The target is a bacterial nucleotidyltransferase.

Target sequence: MNKTTRWKQRFDNLKKSFTFLKKSIDKKNYNELEMSGLIKAFELTFELSWKTLKDYLEAQGIEEKFPRSVIKSAFSAQIITDGHIWIEMLDKRNEFSHTYDEESVKKIVKMIKTKYFSSIEQLYDYLQSKYQEEINE

Starting binder sequence: SLEEIIEPAIDILKAIIELLSLMFQPNDNEDAGSEEGEEVLRENQEEAVKIALQMIDFIIIYVIRKLKELKEQQ

Predicted complex (target, then binder):
């Protein structure tokens, strides 16, 4: 498998987690477990997103090994539009996995729904578009 | 009530099973059987399992807490 094929393999898995996250985002009311599930679906989707982005950049000839460098290069290449939001998500990812108190969980859910999901969706739409271009070639 | 504690836990477990089923489905692209393609799939599956195990741990903590609260109301 070459580098172009690798990012498509990761994107297929990202699509699965993104679809699951989108269903979770569309709910109006959440019990405590549903809020935690949304956060975990977001964690998975974020991890798959930056790793897919890394592989995509490598297919474009840009080798970045670390998540922060991947995000910075993607912003410079205009692949993502909200570079500061992506850095914020990266800096907060450990907080997401260790948060159990109800008030913190509600705050994180609000940030995901109002701010983080749209940034993930923008990248997803970009990569989906690039996936379709390569199929048609 | 006990049902009000157990039903949400069951619903989340069903969602975890759905997510894992999706992540363990073979990819449809041409290179899915290659060594690198299998490595990518394995890596993503490991991340999904890690997330699922963390959710299971949280469910256990939640149920135990709610059962204790229910007992204290009696």
């Amino acid at each position: 498998m070459n580098k172009t094929t690798r990012w498509k393999q990761r994107f297929d898995n990202l699509k699965k987690s993104f679809t699951f996250l989108k269903k979770s985002i569309d709910k109006k009311n959440y019990n405590e477990l549903e809020m935690s599930g949304l956060i975990k679906a977001f964690e998975l989707t974020f991890e798959l997103s930056w790793k897919t982005l890394k592989d995509y950049l490598e297919a474009q000839g840009i080798e970045e090994k670390f998540p922060r460098s991947v995000i910075k290069s993607a912003f410079s290449a205009q692949i993502i539009t909200d570079g500061h939001i992506w850095i914020e998500m990266l800096d907060k990812r450990n907080e997401f996995s260790h948060t159990y108190d109800e008030e913190s969980v509600k705050k994180i859910v609000k940030m995901i729904k109002t701010k983080y999901f749209s940034s993930i969706e923008q990248l997803y739409d970009y990569l989906q578009s690039k996936y379709q271009e390569e199929i048609n070639e | 009530s006990l049902e009000e504690i157990i039903e949400p836990a069951i619903d989340i477990l069903k969602a975890i099973i759905e997510l894992l089923s999706l992540m363990f489905q073979p990819n449809d692209n041409e290179d899915a059987g290659s060594e690198e393609g299998e490595e990518v799939l394995r890596e993503n599956q490991e991340e999904a399992v890690k997330i699922a195990l963390q959710m299971i741990d949280f469910i256990i903590i939640y149920v135990i807490r709610k059962l204790k609260e229910l007992k204290e109301q009696q």

Every structure and outcome here is computed, and nothing has been measured.

Does L19A strengthen the binder's hold on the target?

Result: No, predicted binding is weaker than for the starting design, our first incumbent. L19, in the binder's first helix, packs against the target's F20 and L44. The mutant cannot be placed confidently, but alanine is probably too short to cover that hydrophobic patch.

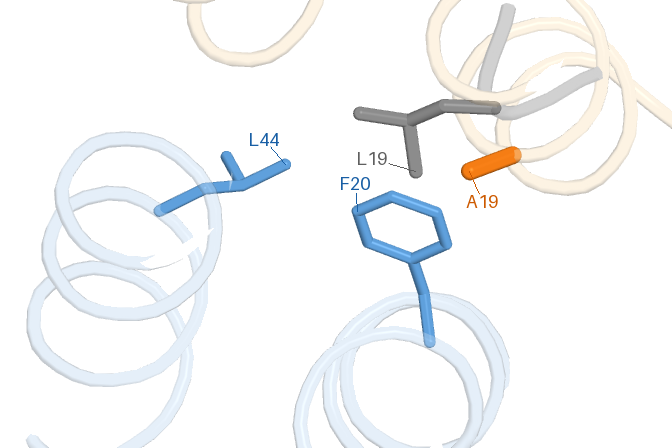
L19A beside target F20 and L44, with the old side chain gray, the new one orange and target residues blue, as in all the close-ups. These views use one predicted model apiece and draw its polar contacts as dashes; only those that persist from model to model count as bonds in the text.

Is binding impaired by A48N?

Result: Yes, the prediction is that it suffers. A48, in the second helix, only grazes the target's L44. The mutant's pose is uncertain, though a larger, polar amide may be hard to accommodate beside a leucine that offers no hydrogen bond.

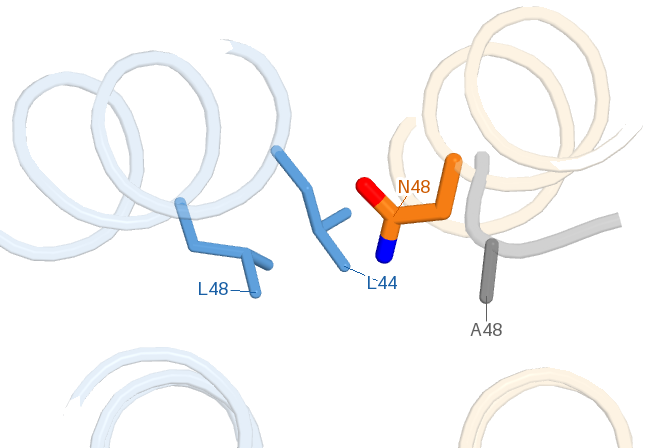
A48N with target L44 and L48.

Where does E43Y land relative to the incumbent?

Result: Below it in predicted binding. E43, in the second helix, forms a salt bridge with the target's R10. No reliable pose emerges for the mutant, but tyrosine is uncharged, so losing that pairing is a plausible cost.

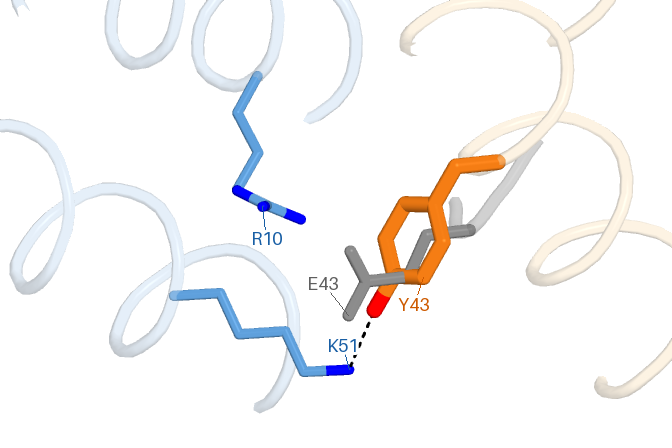
E43Y with target R10 and K51.

Is binding diminished in the G37L mutant?

Result: No, modelled binding is about the same, and the incumbent stays. G37, in the second helix, brushes the target's M1 and Q9. Leucine packs on Q9, and binder M55 picks up target L33. However, the binder's loop loses N29's contacts with Q9 and D31's hydrogen bond to target T5, so gains and losses may cancel.

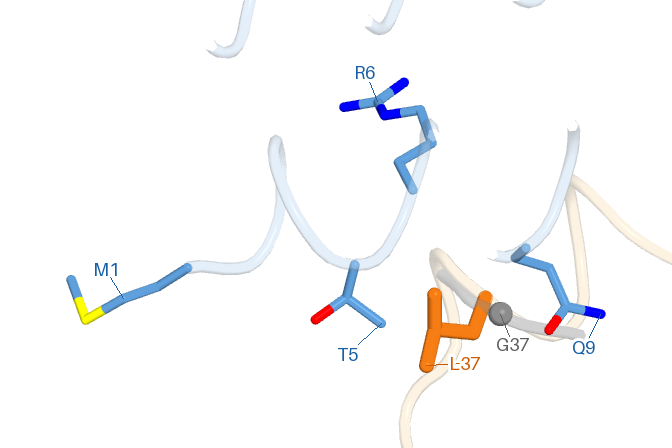
G37L with target M1, T5, R6 and Q9.

Does N27Y tighten the binder's grip?

Result: No, the predicted grip loosens. From the loop between the helices, N27 hydrogen-bonds to the target's Q9 and K16 and packs on its D12. The mutant has no dependable pose. A small amide can both donate and accept hydrogen bonds at close range, and a bulky ring probably cannot reproduce that geometry.

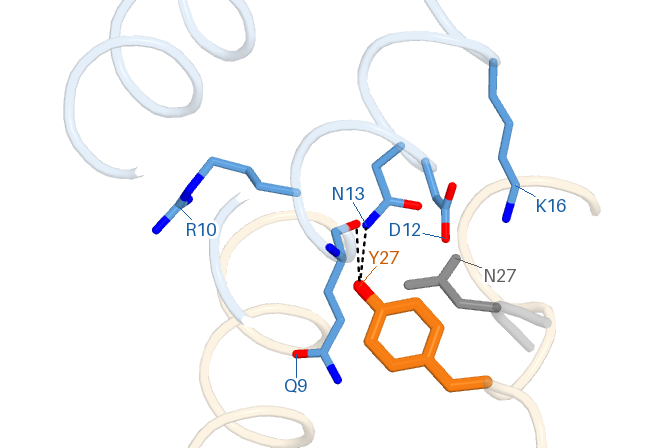
N27Y with target Q9, R10, D12, N13 and K16.

Does A32S impair binding?

Result: Yes, computed binding drops. A32 is a loop residue in only faint contact with the target's Q9, and serine adds just a hydroxyl. The mutant's placement is uncertain, and the contacts do not explain the loss.

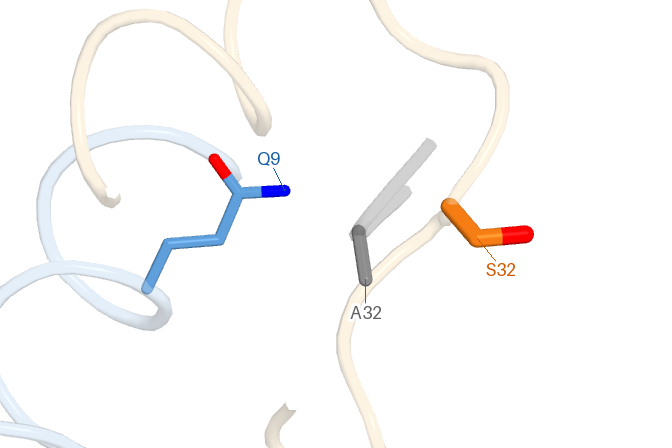
A32S with target Q9.

How does Q54F compare with the incumbent?

Result: It is predicted to fall below it. Q54, in the second helix, packs on the target's K40 and hydrogen-bonds to it. There is no trustworthy pose for the mutant, but phenylalanine cannot accept that bond, which may leave the lysine's charged tip poorly partnered.

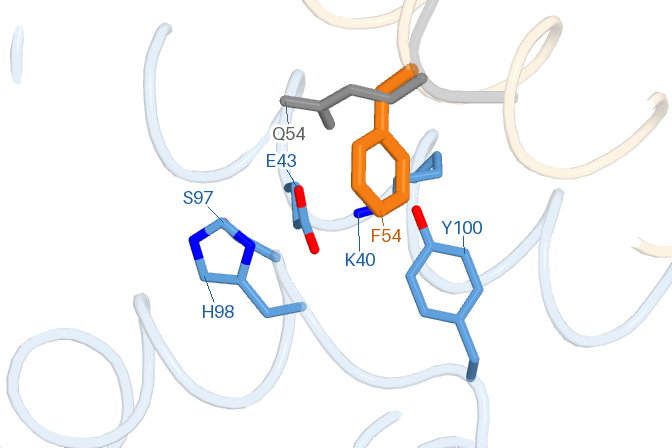
Q54F with target K40, E43, S97, H98 and Y100.

Is binding to the target reduced by Y62W?

Result: No, predicted binding is enhanced, and this mutant becomes the incumbent. Y62, late in the second helix, packs on the target's E32 and L33. Tryptophan keeps that packing and adds a hydrogen bond to E32, while binder M55 gains contact with L33. A broad ring with an NH donor plausibly suits an acid beside a leucine, at least in this version of the binder.

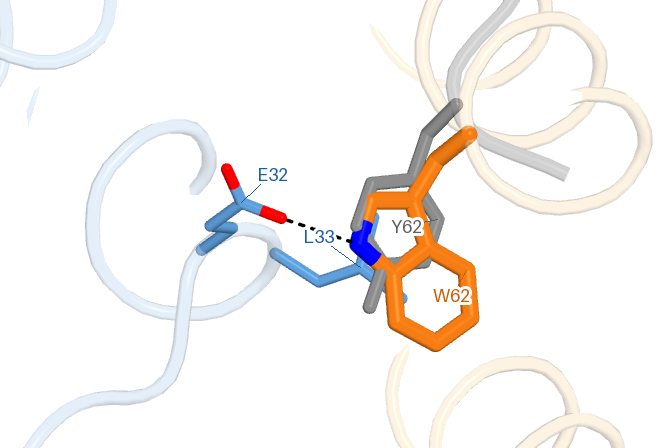
Y62W with target E32 and L33.

Does L19N strengthen the hold on the target?

Result: No, predicted binding is far weaker. The leucine that packs on the target's F20 and L44 becomes an amide of similar size, and the model can no longer place the binder with confidence. Taken with L19A, this suggests that the position needs both bulk and hydrophobicity.

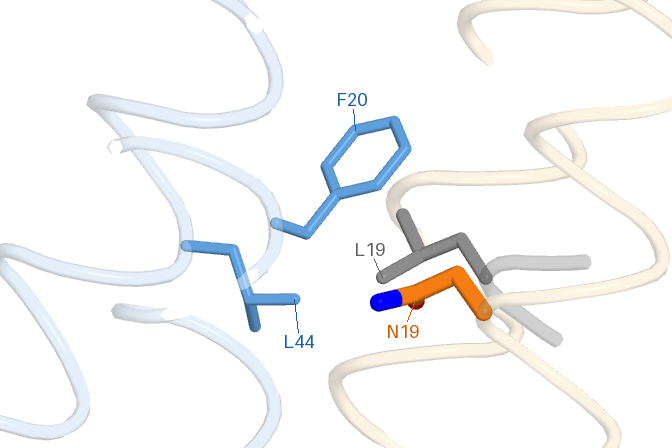
L19N with target F20 and L44.

Is binding impaired by Q25G?

Result: Yes, and heavily in the prediction. Q25, in the loop, hydrogen-bonds to the target's K16 through its backbone. Glycine has the same backbone atoms, so the contact alone does not explain the drop. The mutant's pose is uncertain, and one possibility is that glycine makes the loop too flexible.

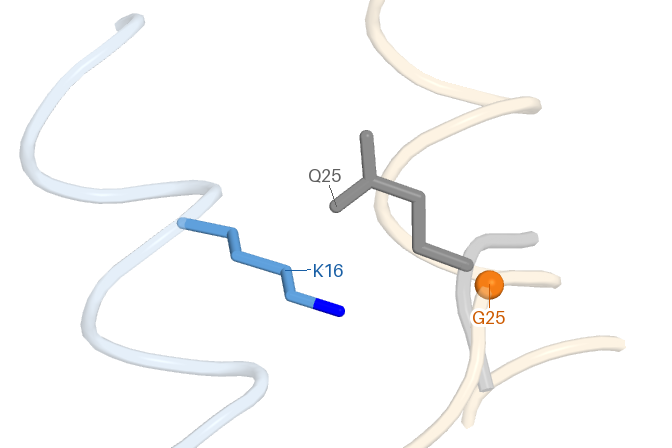
Q25G with target K16.

Where does I12V+E36F land relative to the incumbent?

Result: Below it, by prediction. In the first helix, I12 packs on the target's L33 and E34, while the shorter valine reaches only L33. In the second, F36 packs on the target's M1, as E36 does. Binder M55 also loses touch with L33. Thinner packing there could matter, as could the lost negative charge, but the two substitutions cannot be judged separately.

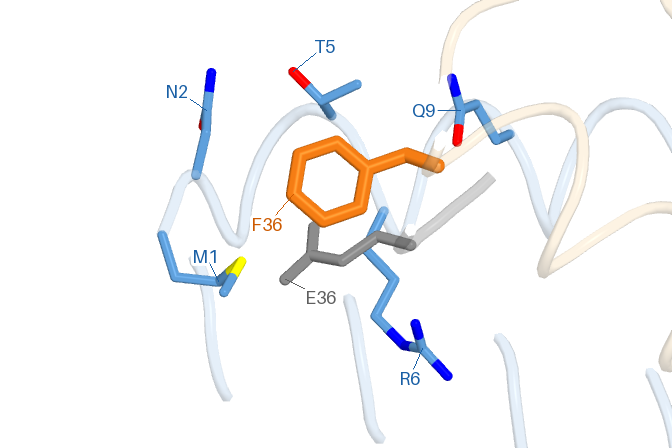
E36F with target M1, N2, T5, R6 and Q9.

Is binding diminished in the N29Y mutant?

Result: Yes, modelled binding falls sharply. N29, in the loop, hydrogen-bonds to the target's Q9, and the mutant yields no convincing pose. G37L loses that same bond at no net cost, so tyrosine's bulk or a change in loop shape may be the greater problem.

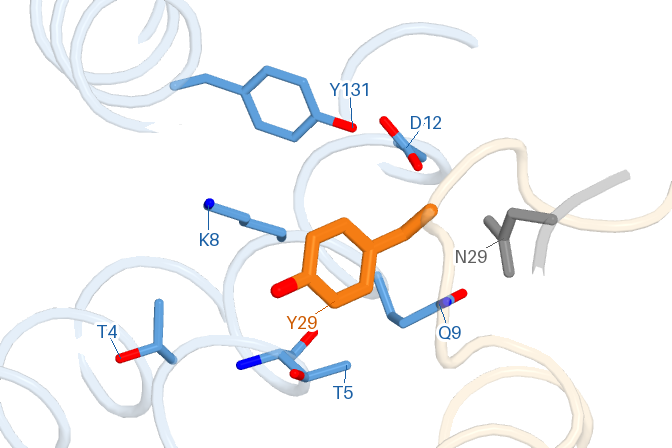
N29Y, laid onto the earlier design's pose, with target T4, T5, K8, Q9, D12 and Y131.

Does L22N+N44D strengthen binding?

Result: Yes, predicted binding is far stronger, and the pair is carried forward as the new incumbent. In the first helix, L22 makes a backbone hydrogen bond to the target's K16, which N22 merely brushes. In the second, N44 packs on the target's N13 and L48. D44 keeps that packing and adds a salt bridge to target R10 and a hydrogen bond to N13.

Meanwhile, binder N27 trades its bond to Q9 for one to N13, and binder I12 loses contact with target E34. An acid beside an arginine is an appealing explanation, but neither substitution is tested alone, so the credit belongs to the pair.

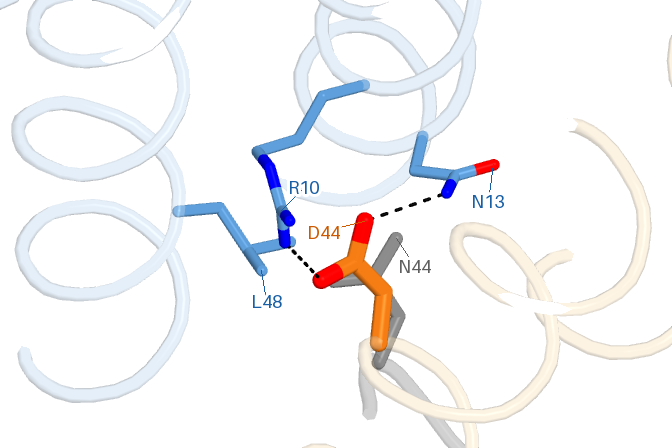
N44D with target R10, N13 and L48.

Does P8I+F58N impair binding?

Result: No, predicted binding is preserved, and the incumbent stays. P8, in the first helix, skims the target's N31 and L33, whereas isoleucine packs on L33. F58, in the second helix, packs on the target's L33, S36 and Y100, and asparagine replaces all of that with a hydrogen bond to S36.

Binder M55 loses L33 and S36 too, while binder I12, N27 and Q54 gain contacts with target E34, Q9 and K40, respectively. The changes may offset one another, so this does not show that F58 is dispensable.

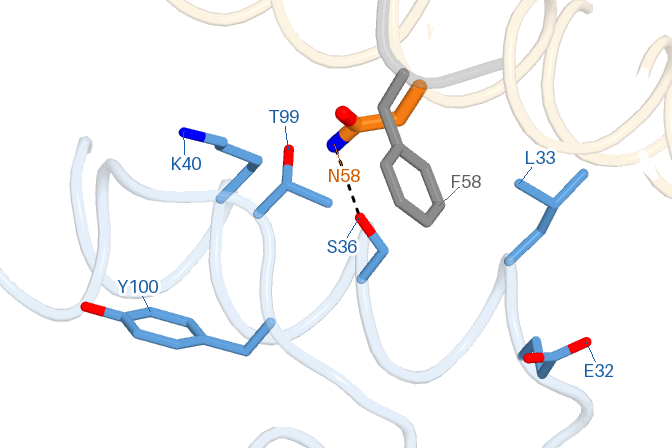
F58N with target E32, L33, S36, K40, T99 and Y100.

Where does D31G+W62Y stand against the incumbent?

Result: On par in the prediction, so neither substitution is kept. In the loop, glycine gives up D31's packing on the target's T5 but retains the backbone hydrogen bond to its Q9. Returning to tyrosine at 62 keeps the packing on target E32 and L33 without the hydrogen bond to E32. Contacts shuffle elsewhere, including a new salt bridge from binder E30 to target K8, which may help compensate.

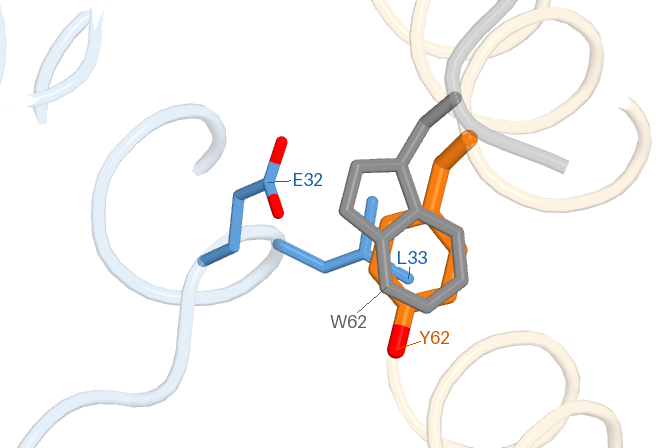
W62Y with target E32 and L33.

Is binding diminished by D31G alone?

Result: No, computed binding is undiminished, and the incumbent is unchanged. This time glycine only grazes the target's M1 and Q9, losing both the T5 packing and the backbone bond, while binder N27 regains its hydrogen bond to Q9. The D31 side chain appears to contribute little. Since the previous mutant is also level, tryptophan's edge over tyrosine at 62 seems to depend on the surrounding sequence.

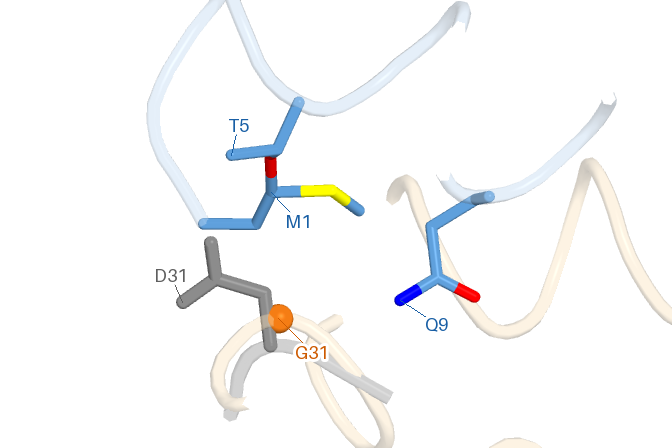
D31G with target M1, T5 and Q9.

Does N22I strengthen the binder's hold?

Result: No, predicted binding stays roughly where it is, and N22 remains. Isoleucine packs on the target's K16, which asparagine scarcely reaches. Binder M23 gains contact with target S17, but binder A15 loses target F20. Position 22 seems to accept polar or hydrophobic side chains, hinting, without proving, that N44D matters more in the earlier pair.

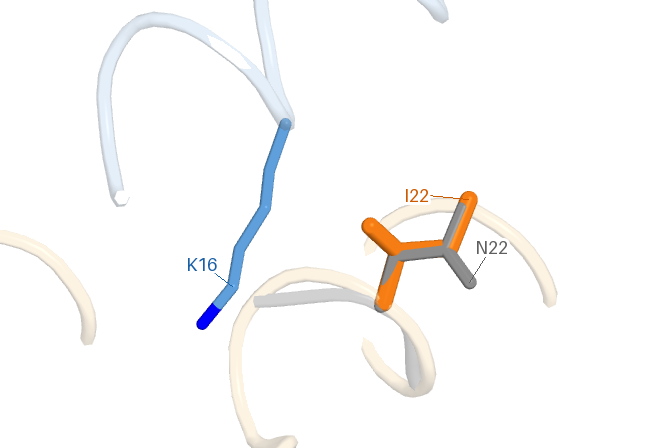
N22I with target K16.

Is binding impaired by L41Q?

Result: Not at all. It is predicted to improve, making this mutant the incumbent. L41, in the second helix, lies just within reach of the target's N13 and K16. Glutamine hydrogen-bonds to target Q9 and N13, and binder N27 gains packing and a hydrogen bond with Q9.

Binder L19 loses its contact with target L44, and binder D31 its backbone bond to Q9. The trade is probably worthwhile because an amide can pair with the target's own amides, which leucine cannot do.

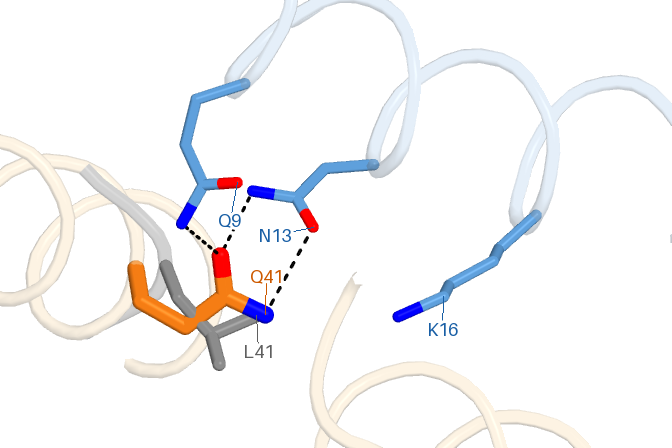
L41Q with target Q9, N13 and K16.

Where does I51N land relative to the incumbent?

Result: Level with it in predicted binding, so I51 stays. This second-helix isoleucine packs on the target's K40 and L44. Asparagine loses L44, but still packs on K40 and hydrogen-bonds to its backbone. Binder E47 gains a salt bridge with target K51 and binder Q54 packs on K40, while binder M55 loses target L33. New polar contacts seem to make up for the lost packing.

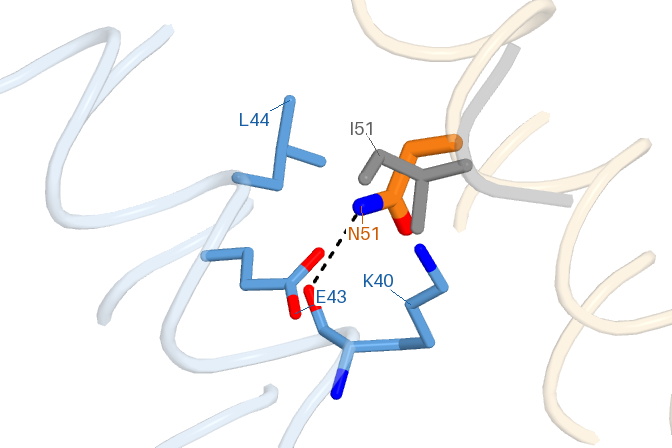
I51N with target K40, E43 and L44.

The best design overall carries L22N+L41Q+N44D+Y62W. It has a confidently modelled interface and is predicted to bind far better than the starting design.

Final binder sequence: SLEEIIEPAIDILKAIIELLSNMFQPNDNEDAGSEEGEEVQREDQEEAVKIALQMIDFIIIWVIRKLKELKEQQ

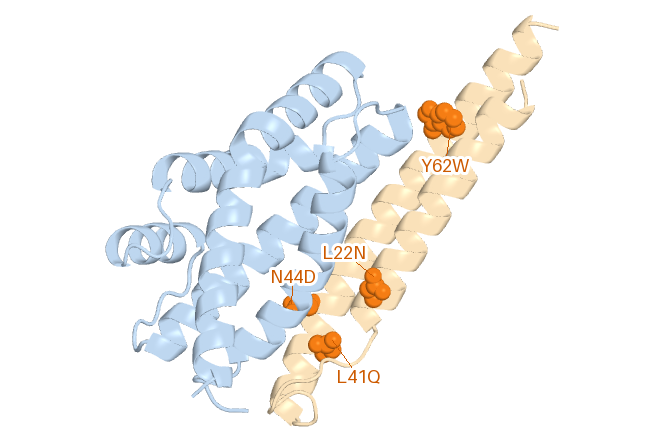
The final complex, with the target pale blue, the binder pale orange and the side chains that differ from the start shown as orange spheres.

So what does this target want from a binder? Around its R6, Q9, R10 and N13, the predictions favor acids and amides. Binder E43 and D44 pair with R10, E36 and E43 pair with R6, and Q41 hydrogen-bonds to Q9 and N13. The loop adds small amides at 27 and 29, which bond to Q9 and, between them, to D12, N13 and K16.

Elsewhere, the predictions favor hydrophobic cover with polar partners alongside it. They prefer leucine at binder 19, against target F20, and alanine at 48, beside target L44. Binder I12, M55, F58 and W62 gather around target L33, with either tryptophan or tyrosine workable at 62 depending on context. Binder Q54 supplies a hydrogen bond to target K40, and E18 and R65 form salt bridges with target K23 and E32, though those two binder residues are untested.

Binder positions 22, 31, 37 and 51 appear to tolerate change. The predictions argue against shrinking L19 or making it polar, putting asparagine at 48, and placing aromatic rings at the polar positions 27, 29, 43 and 54. They also favor leaving Q25 and A32 alone, since even loop residues with little side-chain contact can be costly to replace.